Substitutions in a minibinder designed against a Nudix hydrolase

The target was a Nudix hydrolase domain-containing protein from Alphaproteobacteria. Its site spanned several strands, the surrounding loops and a short stretch of helix, and mixed charged side chains with aromatic ones. The binder was a 71-residue miniprotein.

Target sequence: MTNRPIRLAVRGVLLQGDRLLLVNAWPGGVSDLWCAPGGGVEKGQSLPDNLAREIMEECGLSVTVGAPCLVNEFHNPSDGFHQVEIFFRCQLTSALPPAWTDPEGVVTKRRFFSRDEVQRLHLKPDSLRHIPWSDAIAYDALELLTK

Starting binder sequence: MKYLDLEFESYEEFKDYLKKLVEDNSEIMTEKSKKEFKNLFSYLDKMNAEGKLTDKFINGYSAHAIYYLIQ

All structures and binding outcomes here came from computation, and none was measured. Each mutant was compared with the parent, meaning the best design up to that point. Every substitution was made in the binder, which initially met the site with three helices and a segment near its N-terminus.

The first mutant was S62→Y + A65→D, both in the third helix. S62 had hydrogen-bonded to the backbone of target A25, and both old residues had touched target W26. Predicted affinity was higher, and this mutant became the parent. Y62 rested against target P27, while D65 kept the W26 contact and formed a salt bridge with target R11. Giving that arginine a negative partner was a plausible source of the gain, although the two substitutions were not separated.

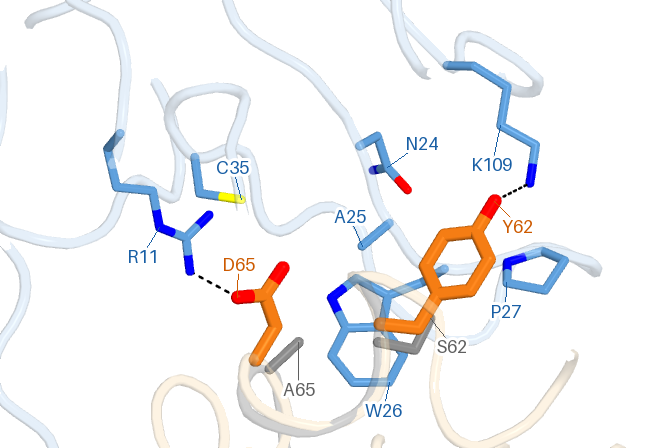
S62→Y + A65→D near target R11, A25, W26 and P27, with old side chains in gray, new ones in orange and target residues in blue. Throughout, dashed lines are the polar contacts of just the one model drawn; a bond that most other predictions lack is treated as absent in the text.

Q71→F replaced the C-terminal residue, which had only grazed target K124 and L144. Predicted binding was essentially unchanged, so the parent stayed. The ring reached target F74, L142, L145 and T146, and its backbone hydrogen-bonded to target K124. However, binder I28 lost its contact with target L145, so the new packing may partly have replaced existing packing.

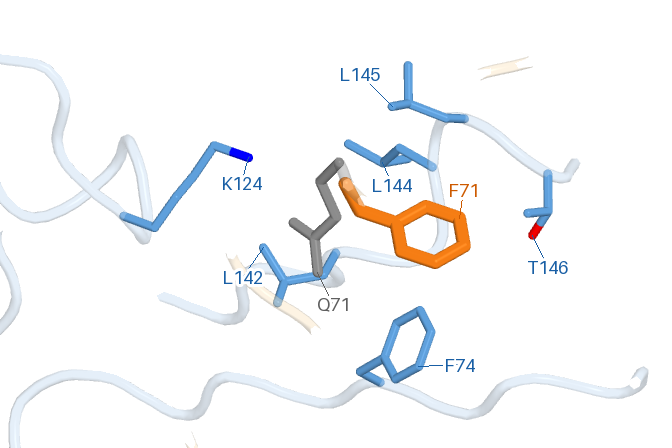
Q71→F among target F74, K124, L142 and L145.

In L6→Y + Y17→F, the strand residue L6 had lain against target R4, and Y17 in the first helix had hydrogen-bonded to target R4 and D79. This mutant was a poorer predicted binder. Y6 added a hydrogen bond to R4, but F17, lacking a hydroxyl, lost the tyrosine's bonds and hardly reached D79. The new bond apparently could not replace that link.

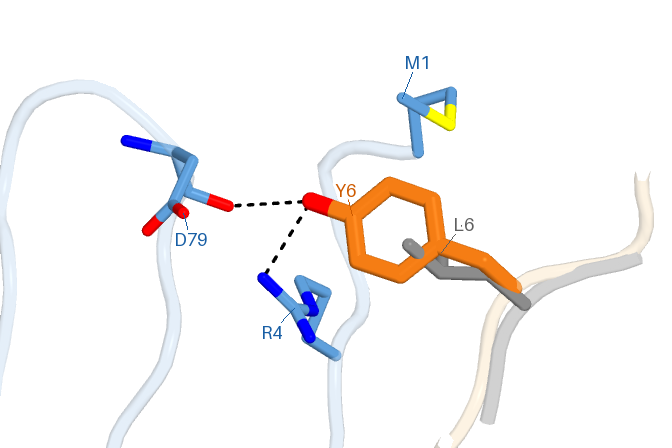
L6→Y beside target M1, R4 and D79.

Y67→H + Q71→A altered the third helix and the terminus beyond it. Y67 had touched target F74 and F81 and hydrogen-bonded to target D79, while Q71 sat at the fringe. The mutant was predicted to bind more tightly and was carried forward. H67 kept the same partners, A71 brushed target K124, and binder L21 gained contact with target D79. The contacts explained little, though a smaller ring may have fitted more easily.

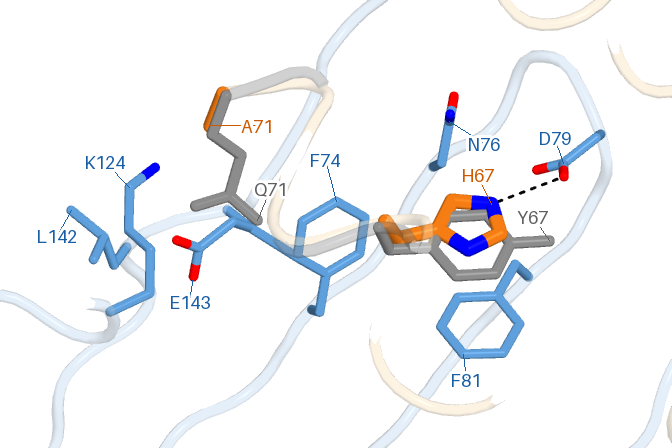
Y67→H + Q71→A with target F74, D79, F81 and K124.

Next came D24→N + H67→Y. D24, in the first helix, had touched target S78, and H67 had contacted target F74, F81 and D79. Predicted binding was reduced. Y67 kept those contacts, but N24 scarcely met S78, binder N25 lost its hydrogen bond to S78, and binder L21 left D79. The larger ring might have nudged the first helix off this target loop, but the asparagine could also have contributed.

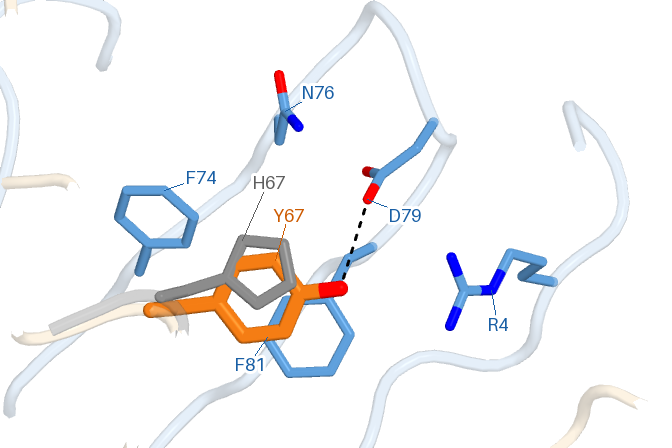
H67→Y near target F74, N76, D79 and F81.

L21→R + Y61→F changed a first-helix residue touching target D79 and a third-helix residue touching target A25. Predicted affinity was lower. R21 made a salt bridge with D79 and F61 met target P27, but the binder shifted on the site, breaking hydrogen bonds from binder Y17 to target R4 and from binder N25 to target S78. The rearrangement probably cost more than the charge pair supplied.

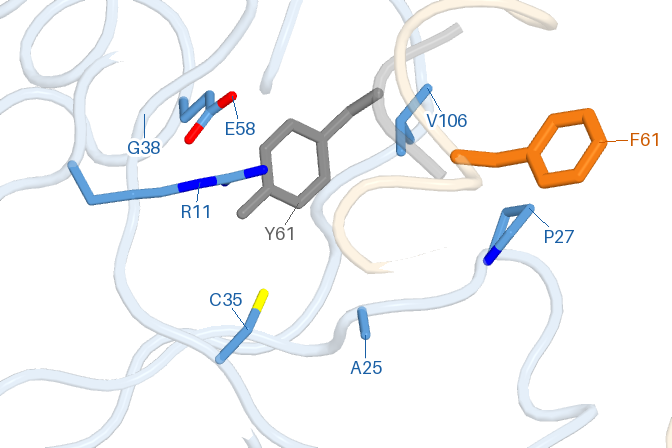
Y61→F among target A25, P27, E58 and V106.

L6→I exchanged the leucine lying against target M1 and R4 for its isomer. It made no appreciable difference to predicted binding, and the parent was retained. I6 kept R4 but not M1, and binder H67 lost its hydrogen bond to target D79. Either aliphatic shape seemed adequate here.

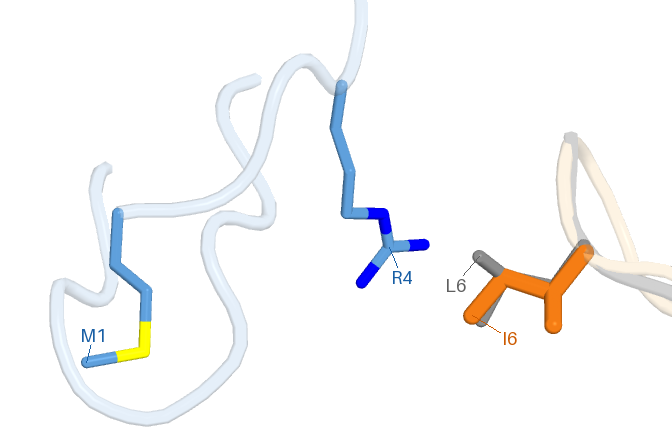
L6→I next to target M1 and R4.

L4→K fell in the N-terminal loop, where the leucine had rested against target R7 and F81. The result was a poorer predicted binder. K4 still touched F81 but brought a positive charge close to R7, and binder H64 lost some contact with that arginine. Repulsion was the likely cause: leucine could lie along an arginine without paying that penalty.

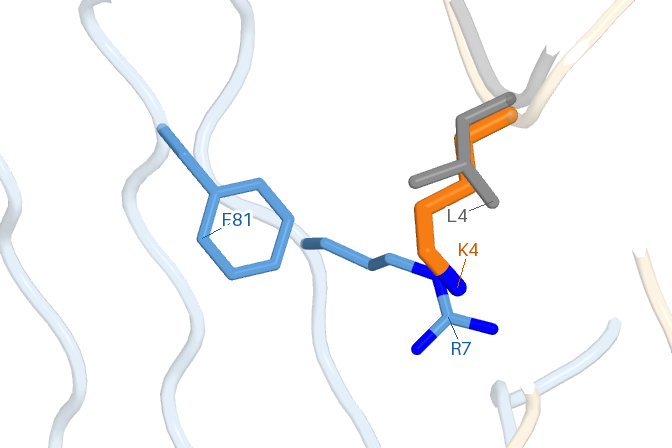
L4→K facing target R7 and F81.

Y62→L revisited the third-helix tyrosine, which by then touched target W26 and P27. Predicted binding was improved, and this mutant took over as parent. L62 touched only W26. Nearby, binder H64 gained a hydrogen bond to target Q83 and binder Y68 reached target P125, although H67 lost its bond to target D79. A compact hydrophobic residue may have let the helix settle better against the site. As a lone substitution, this showed that the model preferred leucine to tyrosine here.

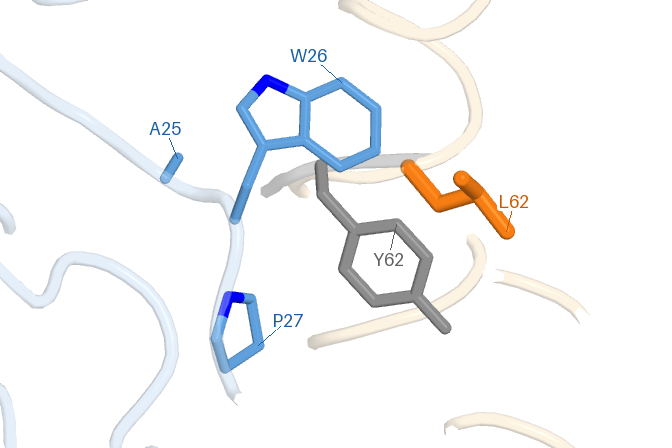
Y62→L beside target A25, W26 and P27.

In D24→N + H64→T, D24 had been only marginally in contact with target S78. H64 had hydrogen-bonded to target R7 and Q83, bonded through its backbone to target R11 and Q83, and touched target G40. Predicted affinity was about the same, and neither substitution was kept. T64 retained the R7 bond and the backbone bond to Q83, N24 met S78, and binder N59 gained a backbone bond to R7. A small polar residue thus seemed sufficient at 64. The tolerance of N24 also made H67→Y the likelier cause of the earlier loss with D24→N + H67→Y.

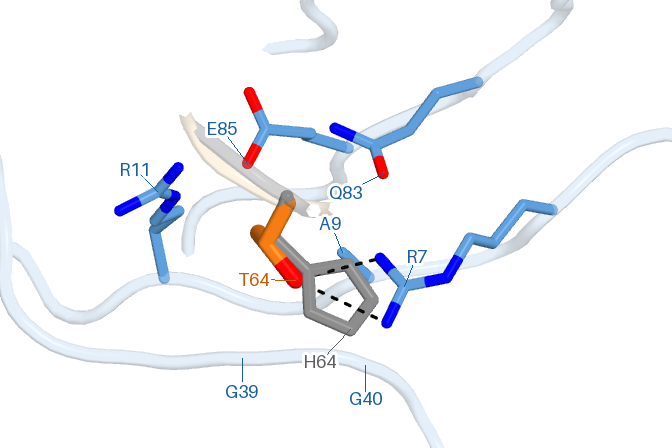
H64→T near target R7, R11, G40 and Q83.

H64→T + A71→F combined the same replacement of the histidine at target R7 and Q83 with a change to the terminal alanine, which touched target F74. Predicted binding was again unchanged, leaving the parent in place. T64 behaved as before, and F71 contacted target F74 and L142. Extra hydrophobic contact at the terminus once more brought no evident benefit.

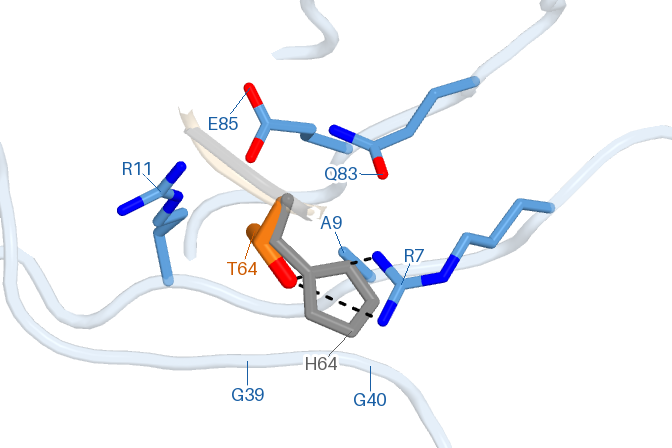
H64→T with target R7, R11 and Q83.

D5→W + N25→Q involved two polar contacts. D5, in the N-terminal loop, had formed a salt bridge with target R4, and N25 in the first helix had hydrogen-bonded to target N76 and S78. The mutant was predicted to bind far more weakly. W5 touched target R4, P5 and F81 but could not pair with the charge, and Q25 kept only N76. Binder Y17 also lost its bond to R4. Added bulk probably could not make up for the disrupted polar network.

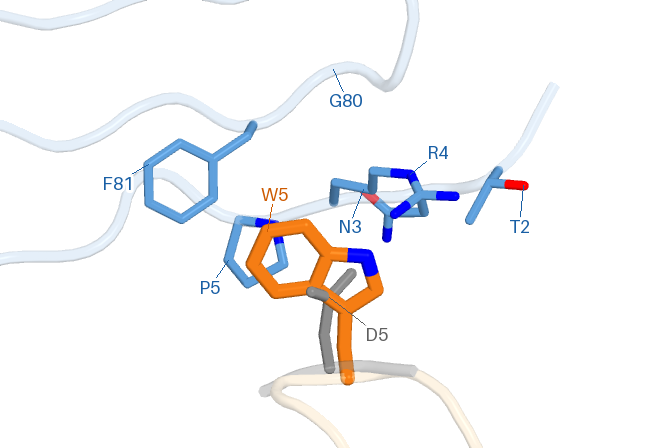
D5→W among target R4, P5 and F81.

N39→Y + L69→W followed. N39, in the second helix, had hydrogen-bonded to the backbone of target V30, and L69, in the third, had touched target W26. Predicted affinity was much lower. Y39 touched V30 without the hydrogen bond, and W69 spread across target W26, S31 and L33. Binder K32, L40 and Y43 lost contact with target H122, V30 and G28, respectively, suggesting that one or both large rings had displaced the second helix.

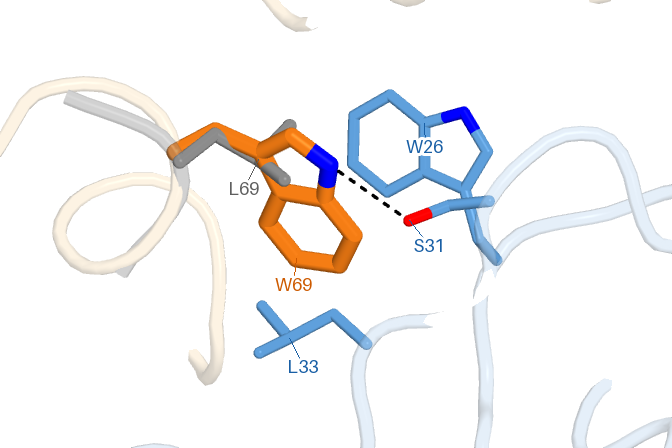
L69→W against target W26, S31 and L33.

Y17→L + I66→T replaced the tyrosine bonded to target R4 and D79, along with a third-helix isoleucine that only skimmed target W26. This was a much poorer predicted binder. L17 made no stable contact with the target, and binder L21 also lost D79, while T66 remained marginal. Losing the tyrosine was the more visible explanation, though a polar residue at 66 might also have disturbed the binder's own packing.

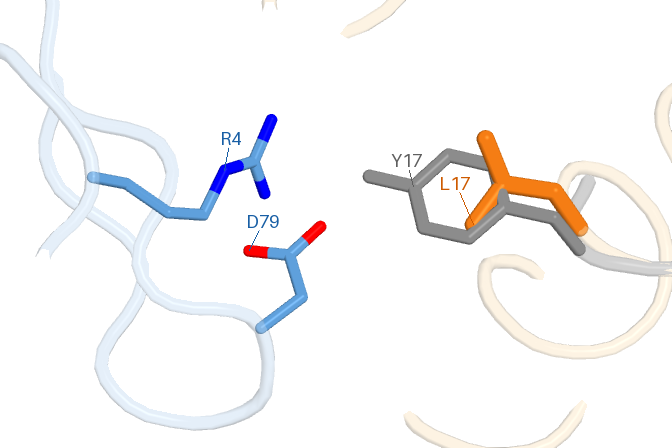
Y17→L near target R4 and D79.

In D65→R + H67→Y, D65 had paired with target R11, and H67 had rested against target F74 and F81. Predicted binding was sharply reduced. R65 found a salt bridge with target E58 and a hydrogen bond to the backbone of target A25, but sat close to the positive R11. Y67 kept its aromatic neighbors, while binder L21 and N25 lost contacts with the target, echoing the earlier H67→Y mutant. Charge reversal and the larger ring may both have contributed.

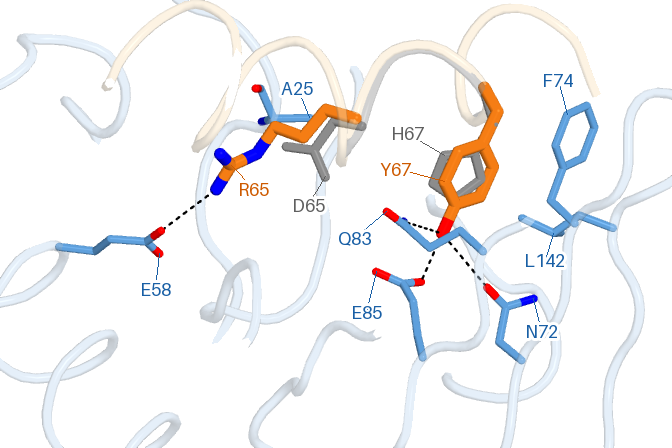
D65→R + H67→Y with target A25, E58 and F74.

D65→S + L69→R changed the aspartate paired with target R11 and the leucine one turn away that touched target W26. The mutant was predicted to bind more weakly. S65 hydrogen-bonded to W26, and R69 touched target W26 and L33 and bonded to target S31. The salt bridge was gone, however, as were bonds from binder H64 to target R7 and Q83. This was consistent with a preference for negative charge at 65, without isolating it.

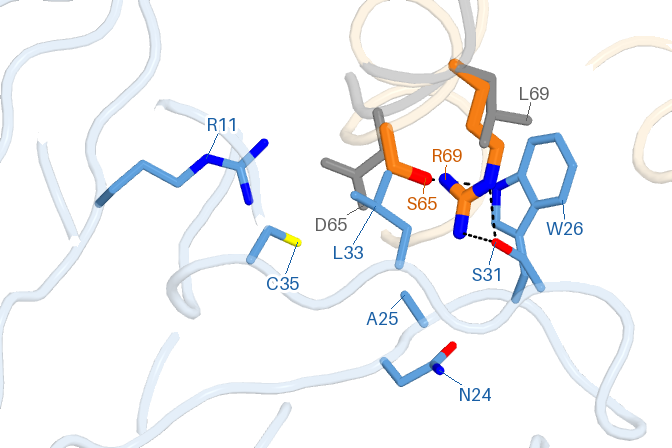
D65→S + L69→R around target R11, W26, S31 and L33.

Y17→F + Y43→F removed two hydroxyls. Y17 had bonded to target R4 and D79, and Y43, in the second helix, had covered target P27, G28 and V30. Predicted affinity was lower. F17 still touched D79 but made no hydrogen bonds, and F43 kept P27 and V30 but lost G28. Every mutant replacing Y17 had fared worse, which pointed to its hydroxyl, although each carried a second substitution.

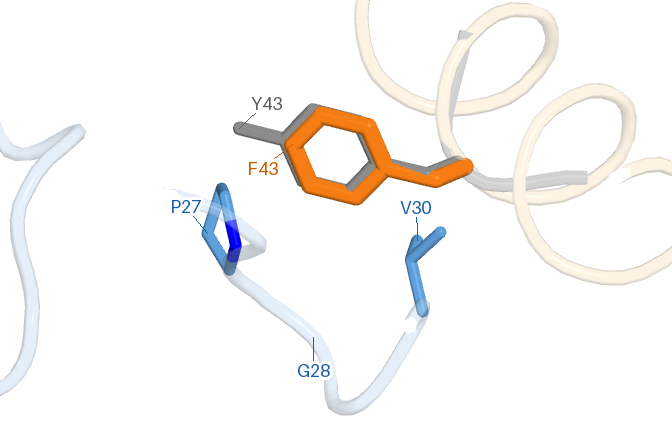
Y43→F over target P27, G28 and V30.

The best design overall was the parent established by Y62→L. It differed from the start by S62→L + A65→D + Y67→H + Q71→A and was a far better predicted binder, with a confidently modelled interface.

Final binder sequence: MKYLDLEFESYEEFKDYLKKLVEDNSEIMTEKSKKEFKNLFSYLDKMNAEGKLTDKFINGYLAHDIHYLIA

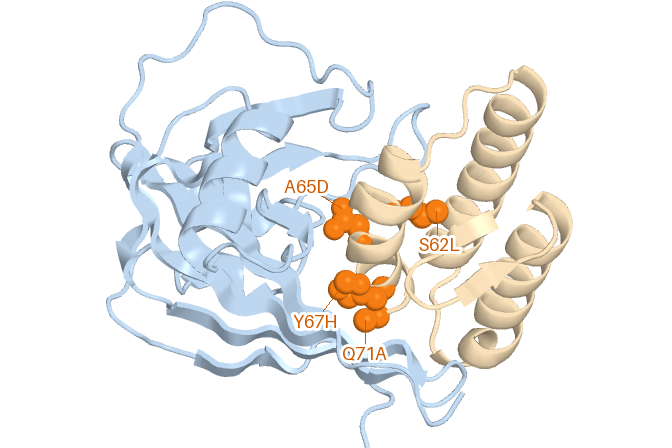
The final complex, with the target in pale blue, the binder in pale orange and side chains that differ from the start as orange spheres.

Taken together, the predictions favored a third helix with an acid at binder position 65 facing target R11, leucine at 62 against target W26, and histidine rather than tyrosine at 67 beside target F74 and F81. Position 64 accepted histidine or threonine, both able to bond to target R7. Binder Y61, Y68 and L69 completed this face, with Y68 hydrogen-bonding to target R11 and E85.

Around that helix, the predictions favored keeping the binder's polar anchors: D5 at target R4, the Y17 hydroxyl at target R4 and D79, N25 at target N76 and S78, and N39 at the target V30 backbone. Support for these came from paired substitutions, so their individual shares remained uncertain. Uncharged aliphatic residues suited binder positions 4 and 6, and a large residue at 71 offered no advantage. The predictions argued against placing positive charge near target R7 or R11, and against trading established hydrogen bonds or salt bridges for aromatic bulk.